Designing a nanobody against a Wolinella succinogenes FeoA-like protein

The target is the ferrous iron transporter FeoA-like domain-containing protein of Wolinella succinogenes.

Target sequence: MKLHELQKGEKAVVKGLPSDQILRERLHSFGIFKESHLEVKEVSLVKATLVVALNQSLMILRSSEAESIEVEKLVS

Starting nanobody, numbered sequentially along the chain: QVQLQESGGGLVQAGGSLRLSCVASGRISSRTLMVWFRQAPGKERKFVAAIFGSILMYAESVKGRFTISRDNAKNTVHLQMNSLKPEDTAVYYCHSQDADTLGAYWGKGTQVTVSS

In silico complex, binder last:
């Protein structure tokens, strides 16, 4: 599934990074790699954005950027 | 349009401290993600610390040594750096992204050099 499909409070593991080099490098600079664990802290449907927390980072993504990130949702 | 200006960098001996400041020319709020990055010579830019509302995040390499804080009244974010090590040597950049407007901005950077 894609990261943009997650709701606030849901956790996931990154399974695929985007092929776009600029976006991939931005994700790497924030510490997002394949197998990184993340949690969606906020979703704005009006703004088409997500606020995503990792163990050691926090970033804001456009929904279109999150659509390029493959994840596996963690069920708790 | 927001402009960010870092200050407080310099040369310090290992074990010393520095306090970086990032002053924004436009309004920042609890809805503004403020991030410190650093870039060592020949290396890629790396996350150091972030503040968003009450959420604080730190890179593992700086936990317990660095503290990020925000003064919204002065449109300023600080990075208190303690117990500095030579590997902390880098240009430190302030970055902002507003959660509601999506405006994103970078400062020019401030050099921090830690001698052994």
């Amino acid at each position: 599934m894609k990261l943009h499909e997650l709701q606030k409070g849901e956790k996931a593991v990154v399974k695929g990074l985007p092929s776009d080099q600029i976006l991939r490098e931005r994700l790497h600079s924030f510490g997002i790699f394949k197998e990184s664990h993340l949690e969606v802290k906020e979703v704005s449907l009006v703004k088409a954005t997500l606020v995503v927390a990792l163990n050691q980072s926090l970033m804001i993504l456009r929904s279109s950027e999150a659509e390029s990130i493959e994840v596996e949702k963690l069920v708790s | 349009q927001v402009q960010l200006q870092e200050s407080g960098g310099g040369l310090v001996q290992a074990g010393g401290s520095l306090r970086l400041s990032c002053v924004a020319s436009g309004r920042i709020s609890s809805r503004t993600l403020m991030v410190w990055f650093r870039q060592a010579p020949g290396k890629e830019r790396k996350f150091v610390a972030a503040i968003f509302g009450s959420i604080l995040m730190y890179a593992e390499s700086v936990k317990g040594r660095f503290t990020i804080s925000r003064d919204n009244a002065k449109n300023t974010v600080h990075l208190q750096m303690n117990s500095l090590k030579p590997e902390d040597t880098a240009v430190y950049y302030c970055h902002s992204q507003d959660a509601d407007t999506l405006g994103a901005y970078w400062g020019k950077g401030t050099q921090v050099t830690v001698s052994s």

All structures and effects on binding described here are computed, not measured.

What does Tyr58Phe/His95Lys do to the starting nanobody, the first incumbent? Prediction: it is expected to reduce affinity. Tyr58 in CDR2 only grazes target Gln56, and His95 in CDR3 grazes target Phe30. A lysine charge may suit that aromatic neighbor poorly, but the variant has no reliable pose to check.

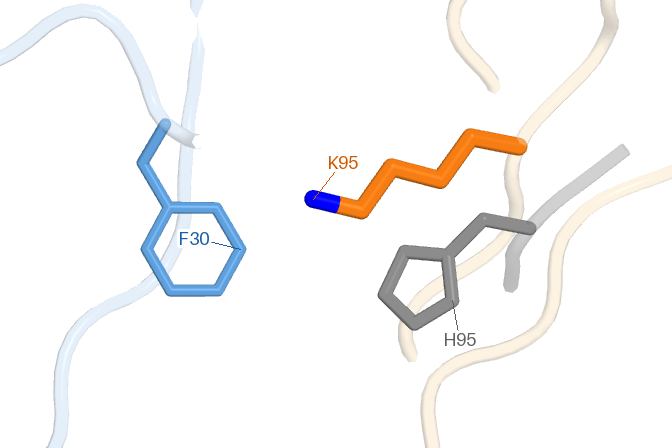
His95Lys beside target Phe30, with the old side chain gray, the new one orange and target residues blue. Throughout, dashed lines are the polar contacts of just the one model drawn; the text goes by what most predictions agree on, which may be fewer bonds.

How does Ile55Tyr/Ala99Ile fare? Prediction: the variant binds worse. Ile55 in CDR2 rests on target Leu58, while Ala99 in CDR3 skims target Thr49 and Ile60. Both side chains grow, and the uncertain pose leaves their effects unresolved.

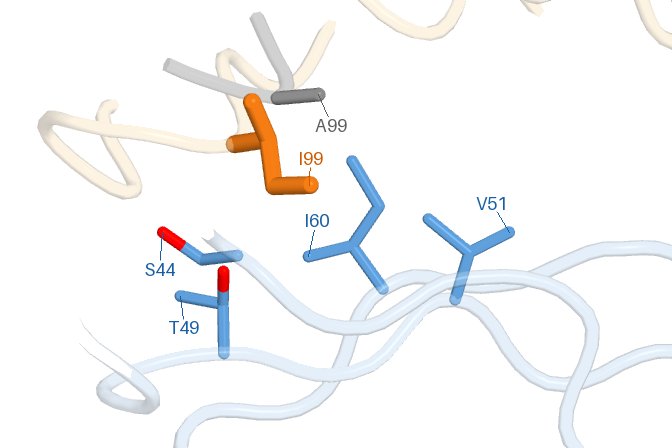
Ala99Ile near target Thr49, Val51 and Ile60.

What follows from Ser54Gly in CDR2? Prediction: affinity is essentially unchanged. Neither residue keeps contact with the target, and a hydrogen bond between binder Glu60 and target Gln56 disappears at no evident cost.

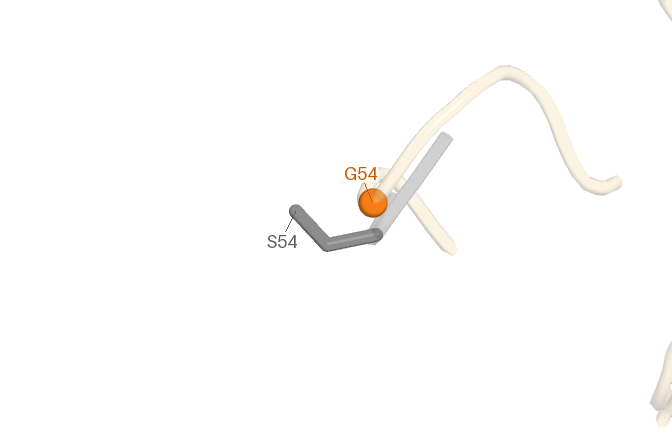
Ser54Gly, with no target residue close enough to draw.

What about Ala50Trp/Leu102Ser? Prediction: affinity falls. Ala50 in CDR2 just reaches target Leu58, and Leu102 in CDR3 lies against target Thr49 and Arg62. Tryptophan may crowd the interface, though no dependable pose shows this.

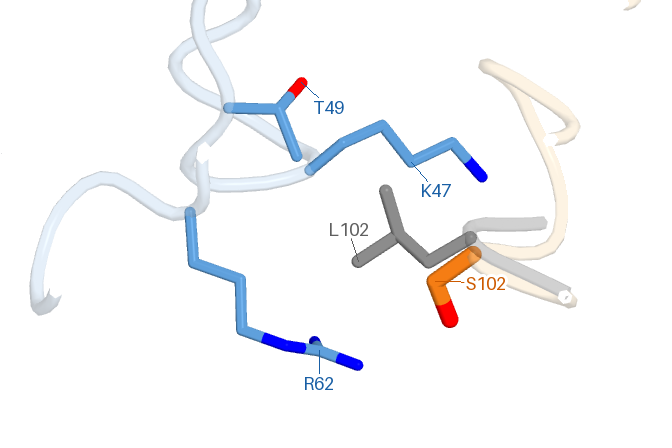
Leu102Ser overlaid on the earlier pose, near target Lys47, Thr49 and Arg62.

How does Ala99Leu/Leu102Glu compare? Prediction: affinity holds about level. Leu99 extends across target Glu42, Ser44, Thr49 and Val51, with a backbone hydrogen bond to Thr49. Glu102 gives up packing on Thr49 and makes a backbone hydrogen bond to target Arg62, but no salt bridge. The added contacts bring no net gain.

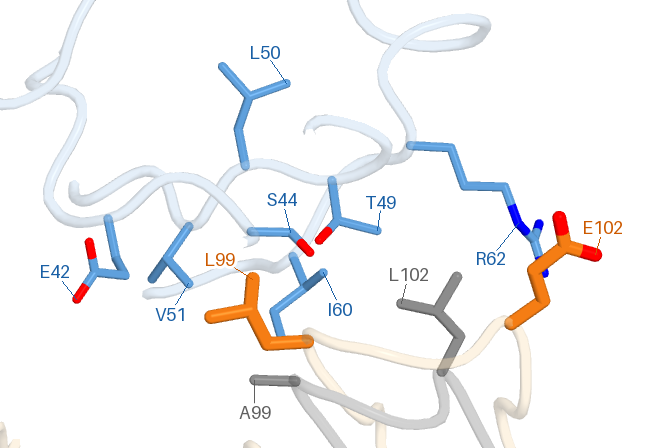
Ala99Leu/Leu102Glu among target Glu42, Thr49, Val51 and Arg62.

What happens with Leu33Lys/Asp100Tyr? Prediction: the variant binds far worse, with no trustworthy pose. Leu33 in CDR1 sits on target Leu58, Met59 and Ile60, and Asp100 in CDR3 makes a backbone hydrogen bond to target Lys47. Burying lysine on that hydrophobic strand is plausibly costly, although the tyrosine may contribute.

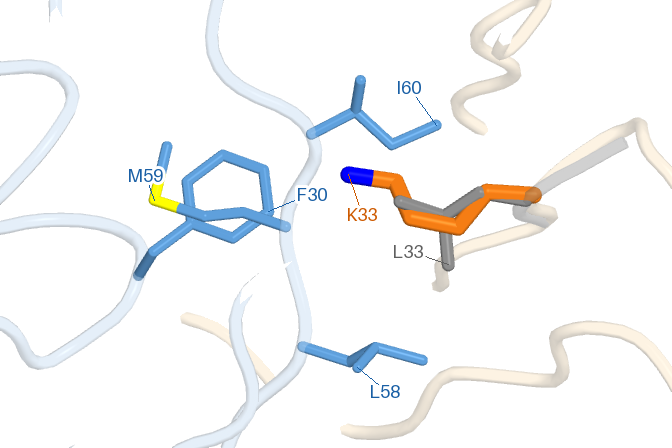
Leu33Lys overlaid on the earlier pose, near target Phe30, Leu58, Met59 and Ile60.

What is the effect of Phe52Tyr in CDR2? Prediction: affinity barely moves. Phenylalanine contacts target Val51 and Leu58. Tyrosine keeps Val51 and hydrogen-bonds to target Glu42 but leaves Leu58, apparently an even trade.

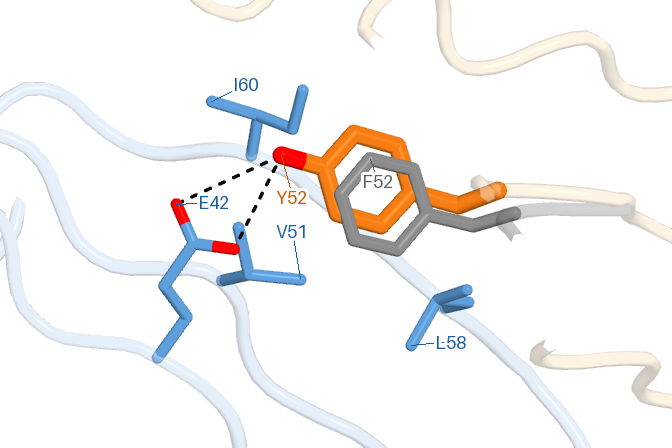
Phe52Tyr near target Glu42, Val51 and Leu58.

Where does Met57Thr/Gln97Ala land? Prediction: it binds about as well as the incumbent. Met57 in CDR2 spans target Asn55 through Leu58, whereas threonine reaches only Ser57 and Leu58. In CDR3, alanine loses most of glutamine's contact with target Ile60. Binder Ala50 settles onto target Leu58, perhaps compensating.

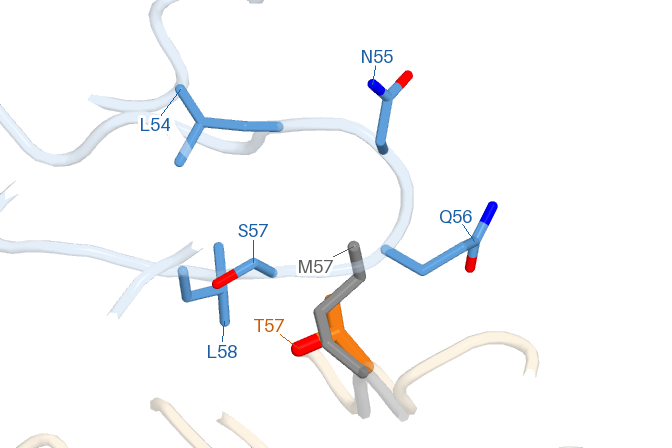
Met57Thr beside target Asn55, Gln56, Ser57 and Leu58.

And Tyr58Leu/Leu102Gln? Prediction: affinity stays much the same. Leu58, like the binder's tyrosine before it, hardly meets target Gln56. Gln102 retains packing on target Thr49 and Arg62 and adds hydrogen bonds to Arg62 and the Lys47 backbone. These may merely replace bonds to water.

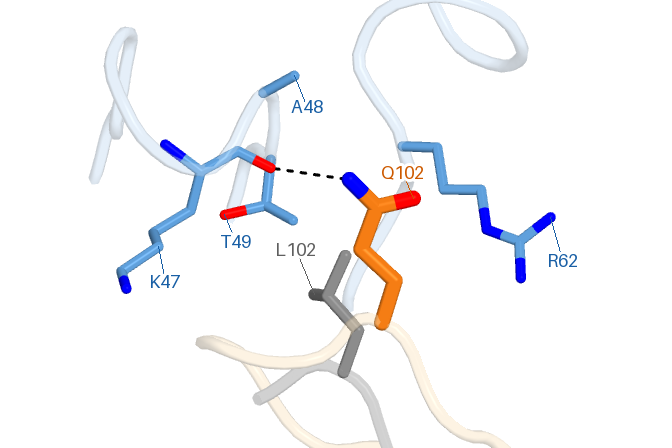
Leu102Gln near target Lys47, Thr49 and Arg62.

How does Leu33Phe/Asp98Asn do? Prediction: it is expected to reduce affinity, and its pose is uncertain. Phenylalanine stays hydrophobic but may fit leucine's place on the target strand poorly. Asp98 in CDR3 only brushes target Ile60, yet losing its charge could also matter.

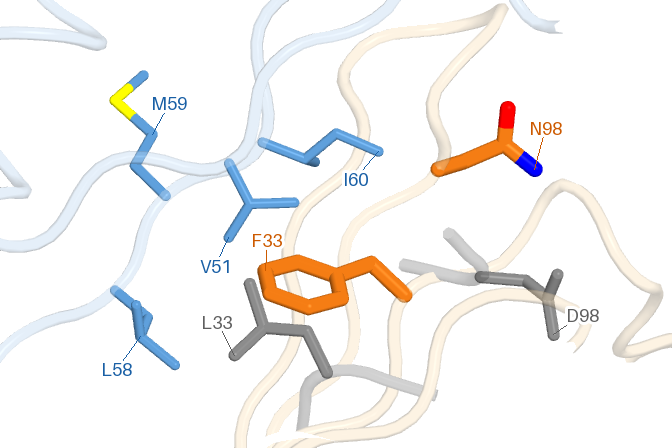
Leu33Phe/Asp98Asn near target Val51, Leu58, Met59 and Ile60.

What comes of Gln97Ile/Leu102Asp? Prediction: affinity drops. A branched side chain replaces the glutamine against target Ile60, and a short acid replaces the leucine against target Thr49 and Arg62. Any attraction to the arginine seems insufficient, and no reliable pose reveals the cause.

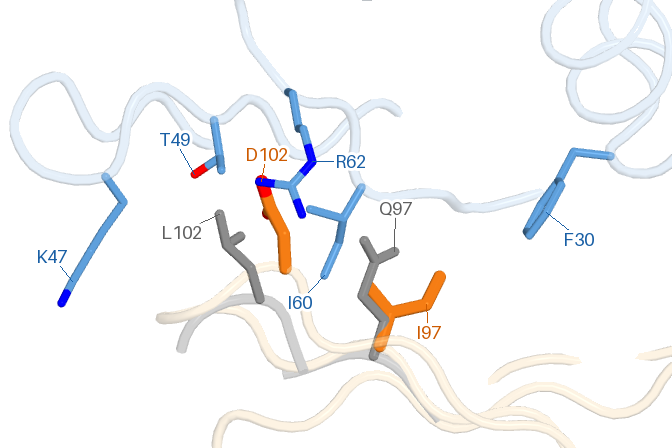
Gln97Ile/Leu102Asp overlaid on the earlier pose, near target Thr49, Ile60 and Arg62.

What does Met57Ser/Asp100His do? Prediction: it leaves affinity roughly unchanged. Serine exchanges methionine's broad packing for a hydrogen bond to the backbone of target Ser57. Histidine, like aspartate, hydrogen-bonds to target Lys47. The methionine's bulk appears dispensable.

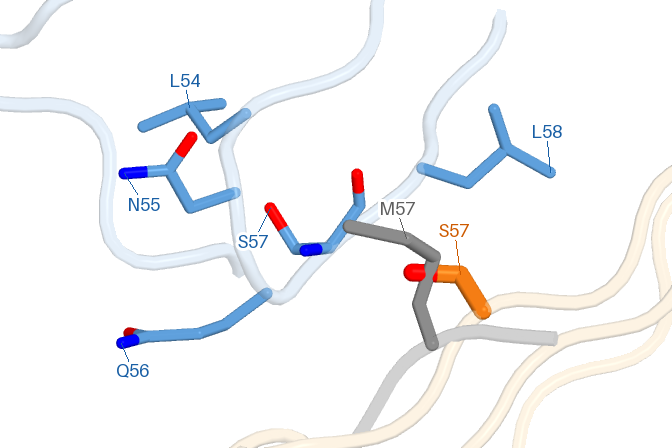
Met57Ser beside target Asn55, Gln56, Ser57 and Leu58.

How does Ser30Asp/Leu102Gly compare? Prediction: affinity rises sharply, and both replacements enter the new incumbent. Position 30 in CDR1 has no lasting target contact before or after. Gly102 sheds leucine's packing and makes a backbone hydrogen bond to target Arg62, while binder Ala99 gains one to target Thr49. Some packing on target Val51 and Leu58 is lost.

Glycine may let CDR3 settle more comfortably. However, similar hydrogen bonds appeared earlier without benefit, so the contacts do not explain the gain, and neither replacement can be credited alone.

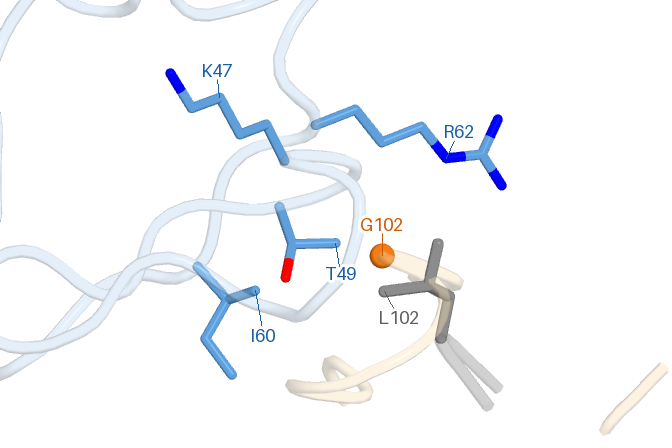
Leu102Gly near target Lys47, Thr49, Ile60 and Arg62.

What does Ile55Tyr do by itself on this background? Prediction: it is expected to enhance affinity, and it joins the incumbent. Isoleucine now only skims target Leu58, and tyrosine has no consistent contact. The benefit may be indirect: binder Asp100 no longer sits near the like-charged target Glu42, and binder Glu60 forms a backbone hydrogen bond to target Gln56. The earlier loss with Ile55Tyr/Ala99Ile may therefore reflect Ala99Ile or the different background.

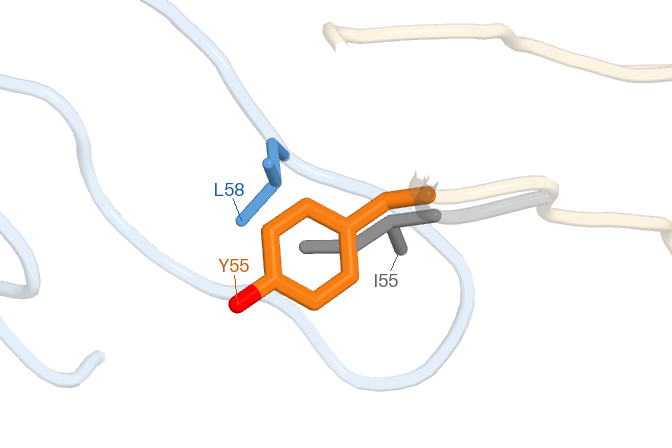
Ile55Tyr near target Leu58.

What about Leu33Trp/Gly102Glu? Prediction: affinity falls steeply, and no credible pose emerges. Leu33 now packs against target Phe30 and Ile60, where tryptophan may be too large. Gly102 lightly touches target Thr49 and Arg62, and glutamate restores bulk there. Either could be responsible, but every variant that replaces Leu33 has fared worse.

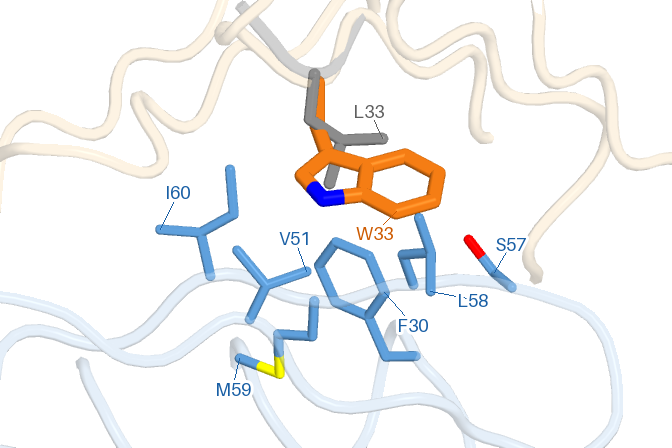
Leu33Trp overlaid on the earlier pose, near target Phe30, Leu58 and Ile60.

How does Met57Ser/Tyr58Thr fare? Prediction: the variant binds better and becomes the incumbent. Serine trades packing on target Ser57 and Leu58 for a hydrogen bond to the target Gln56 backbone, and threonine loses tyrosine's faint contact with Gln56. Binder Tyr55 now rests on target Ser57 and Leu58, perhaps using space the methionine vacates, and binder Ala99 packs on target Ile60. Met57Ser was part of a neutral pair earlier, so its partner or the background may matter.

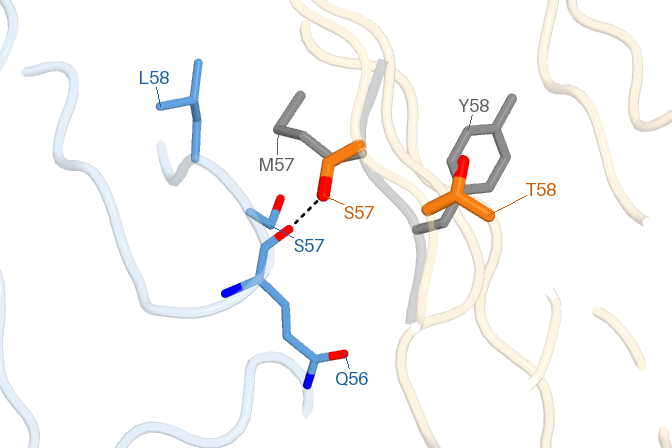
Met57Ser/Tyr58Thr beside target Gln56, Ser57 and Leu58.

What follows from Tyr55Pro/Ser57Ile in the binder? Prediction: it is expected to reduce affinity greatly. Proline loses tyrosine's contacts with target Ser57 and Leu58 and may distort CDR2. Isoleucine cannot make serine's side-chain hydrogen bond, and instead meets target Lys41 and Leu58 as the nanobody adopts a different pose.

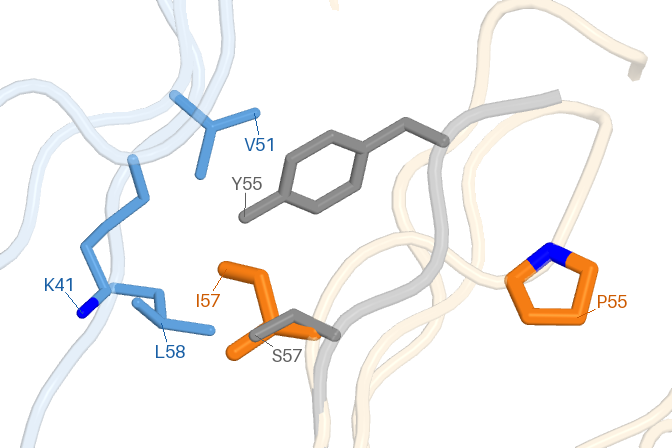
Tyr55Pro/Ser57Ile, with the old binder overlaid on the new pose, near target Lys41, Val51 and Leu58.

The best design overall carries Ser30Asp/Ile55Tyr/Met57Ser/Tyr58Thr/Leu102Gly. It has a confidently modelled interface and is predicted to bind far better than the starting nanobody.

Final sequence: QVQLQESGGGLVQAGGSLRLSCVASGRISDRTLMVWFRQAPGKERKFVAAIFGSYLSTAESVKGRFTISRDNAKNTVHLQMNSLKPEDTAVYYCHSQDADTGGAYWGKGTQVTVSS

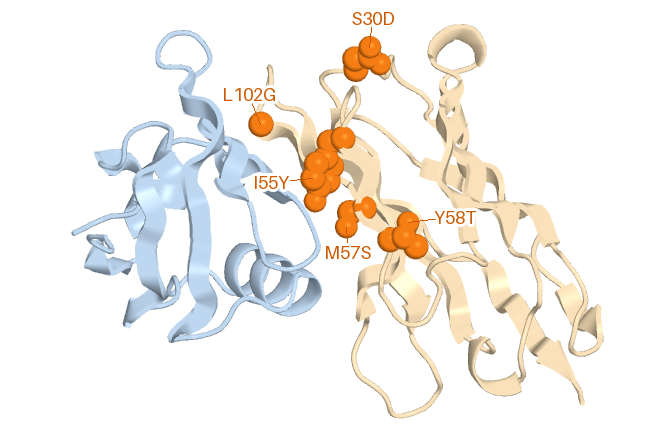
The final complex, with the target pale blue, the binder pale orange and side chains that differ from the start as orange spheres.

For this target, the predictions favor hydrophobic cover of the strand residues Val51, Leu58 and Ile60 and the helical Phe30. The binder supplies it with Leu33, Val35, Phe37 and an aromatic ring at 52. Its His95 and Gln97 lie against target Arg26 and Phe30, and Gln97 also hydrogen-bonds to the Ile60 backbone. Around this core, binder Arg31 forms a salt bridge with target Glu42, Ala99 makes a backbone hydrogen bond to target Thr49, and Phe47 packs on target Gln56 and Ser57.

The predictions also favor binder Tyr55 alongside small polar residues at 57 and 58, and Gly102 together with Asp30. They argue against charge or extra bulk at 33, tryptophan at 50, and Pro55 with Ile57, although all of these warnings come from paired replacements. Extra hydrogen bonds at the rim, such as those from Tyr52 or Gln102, are not by themselves a reason to expect higher affinity.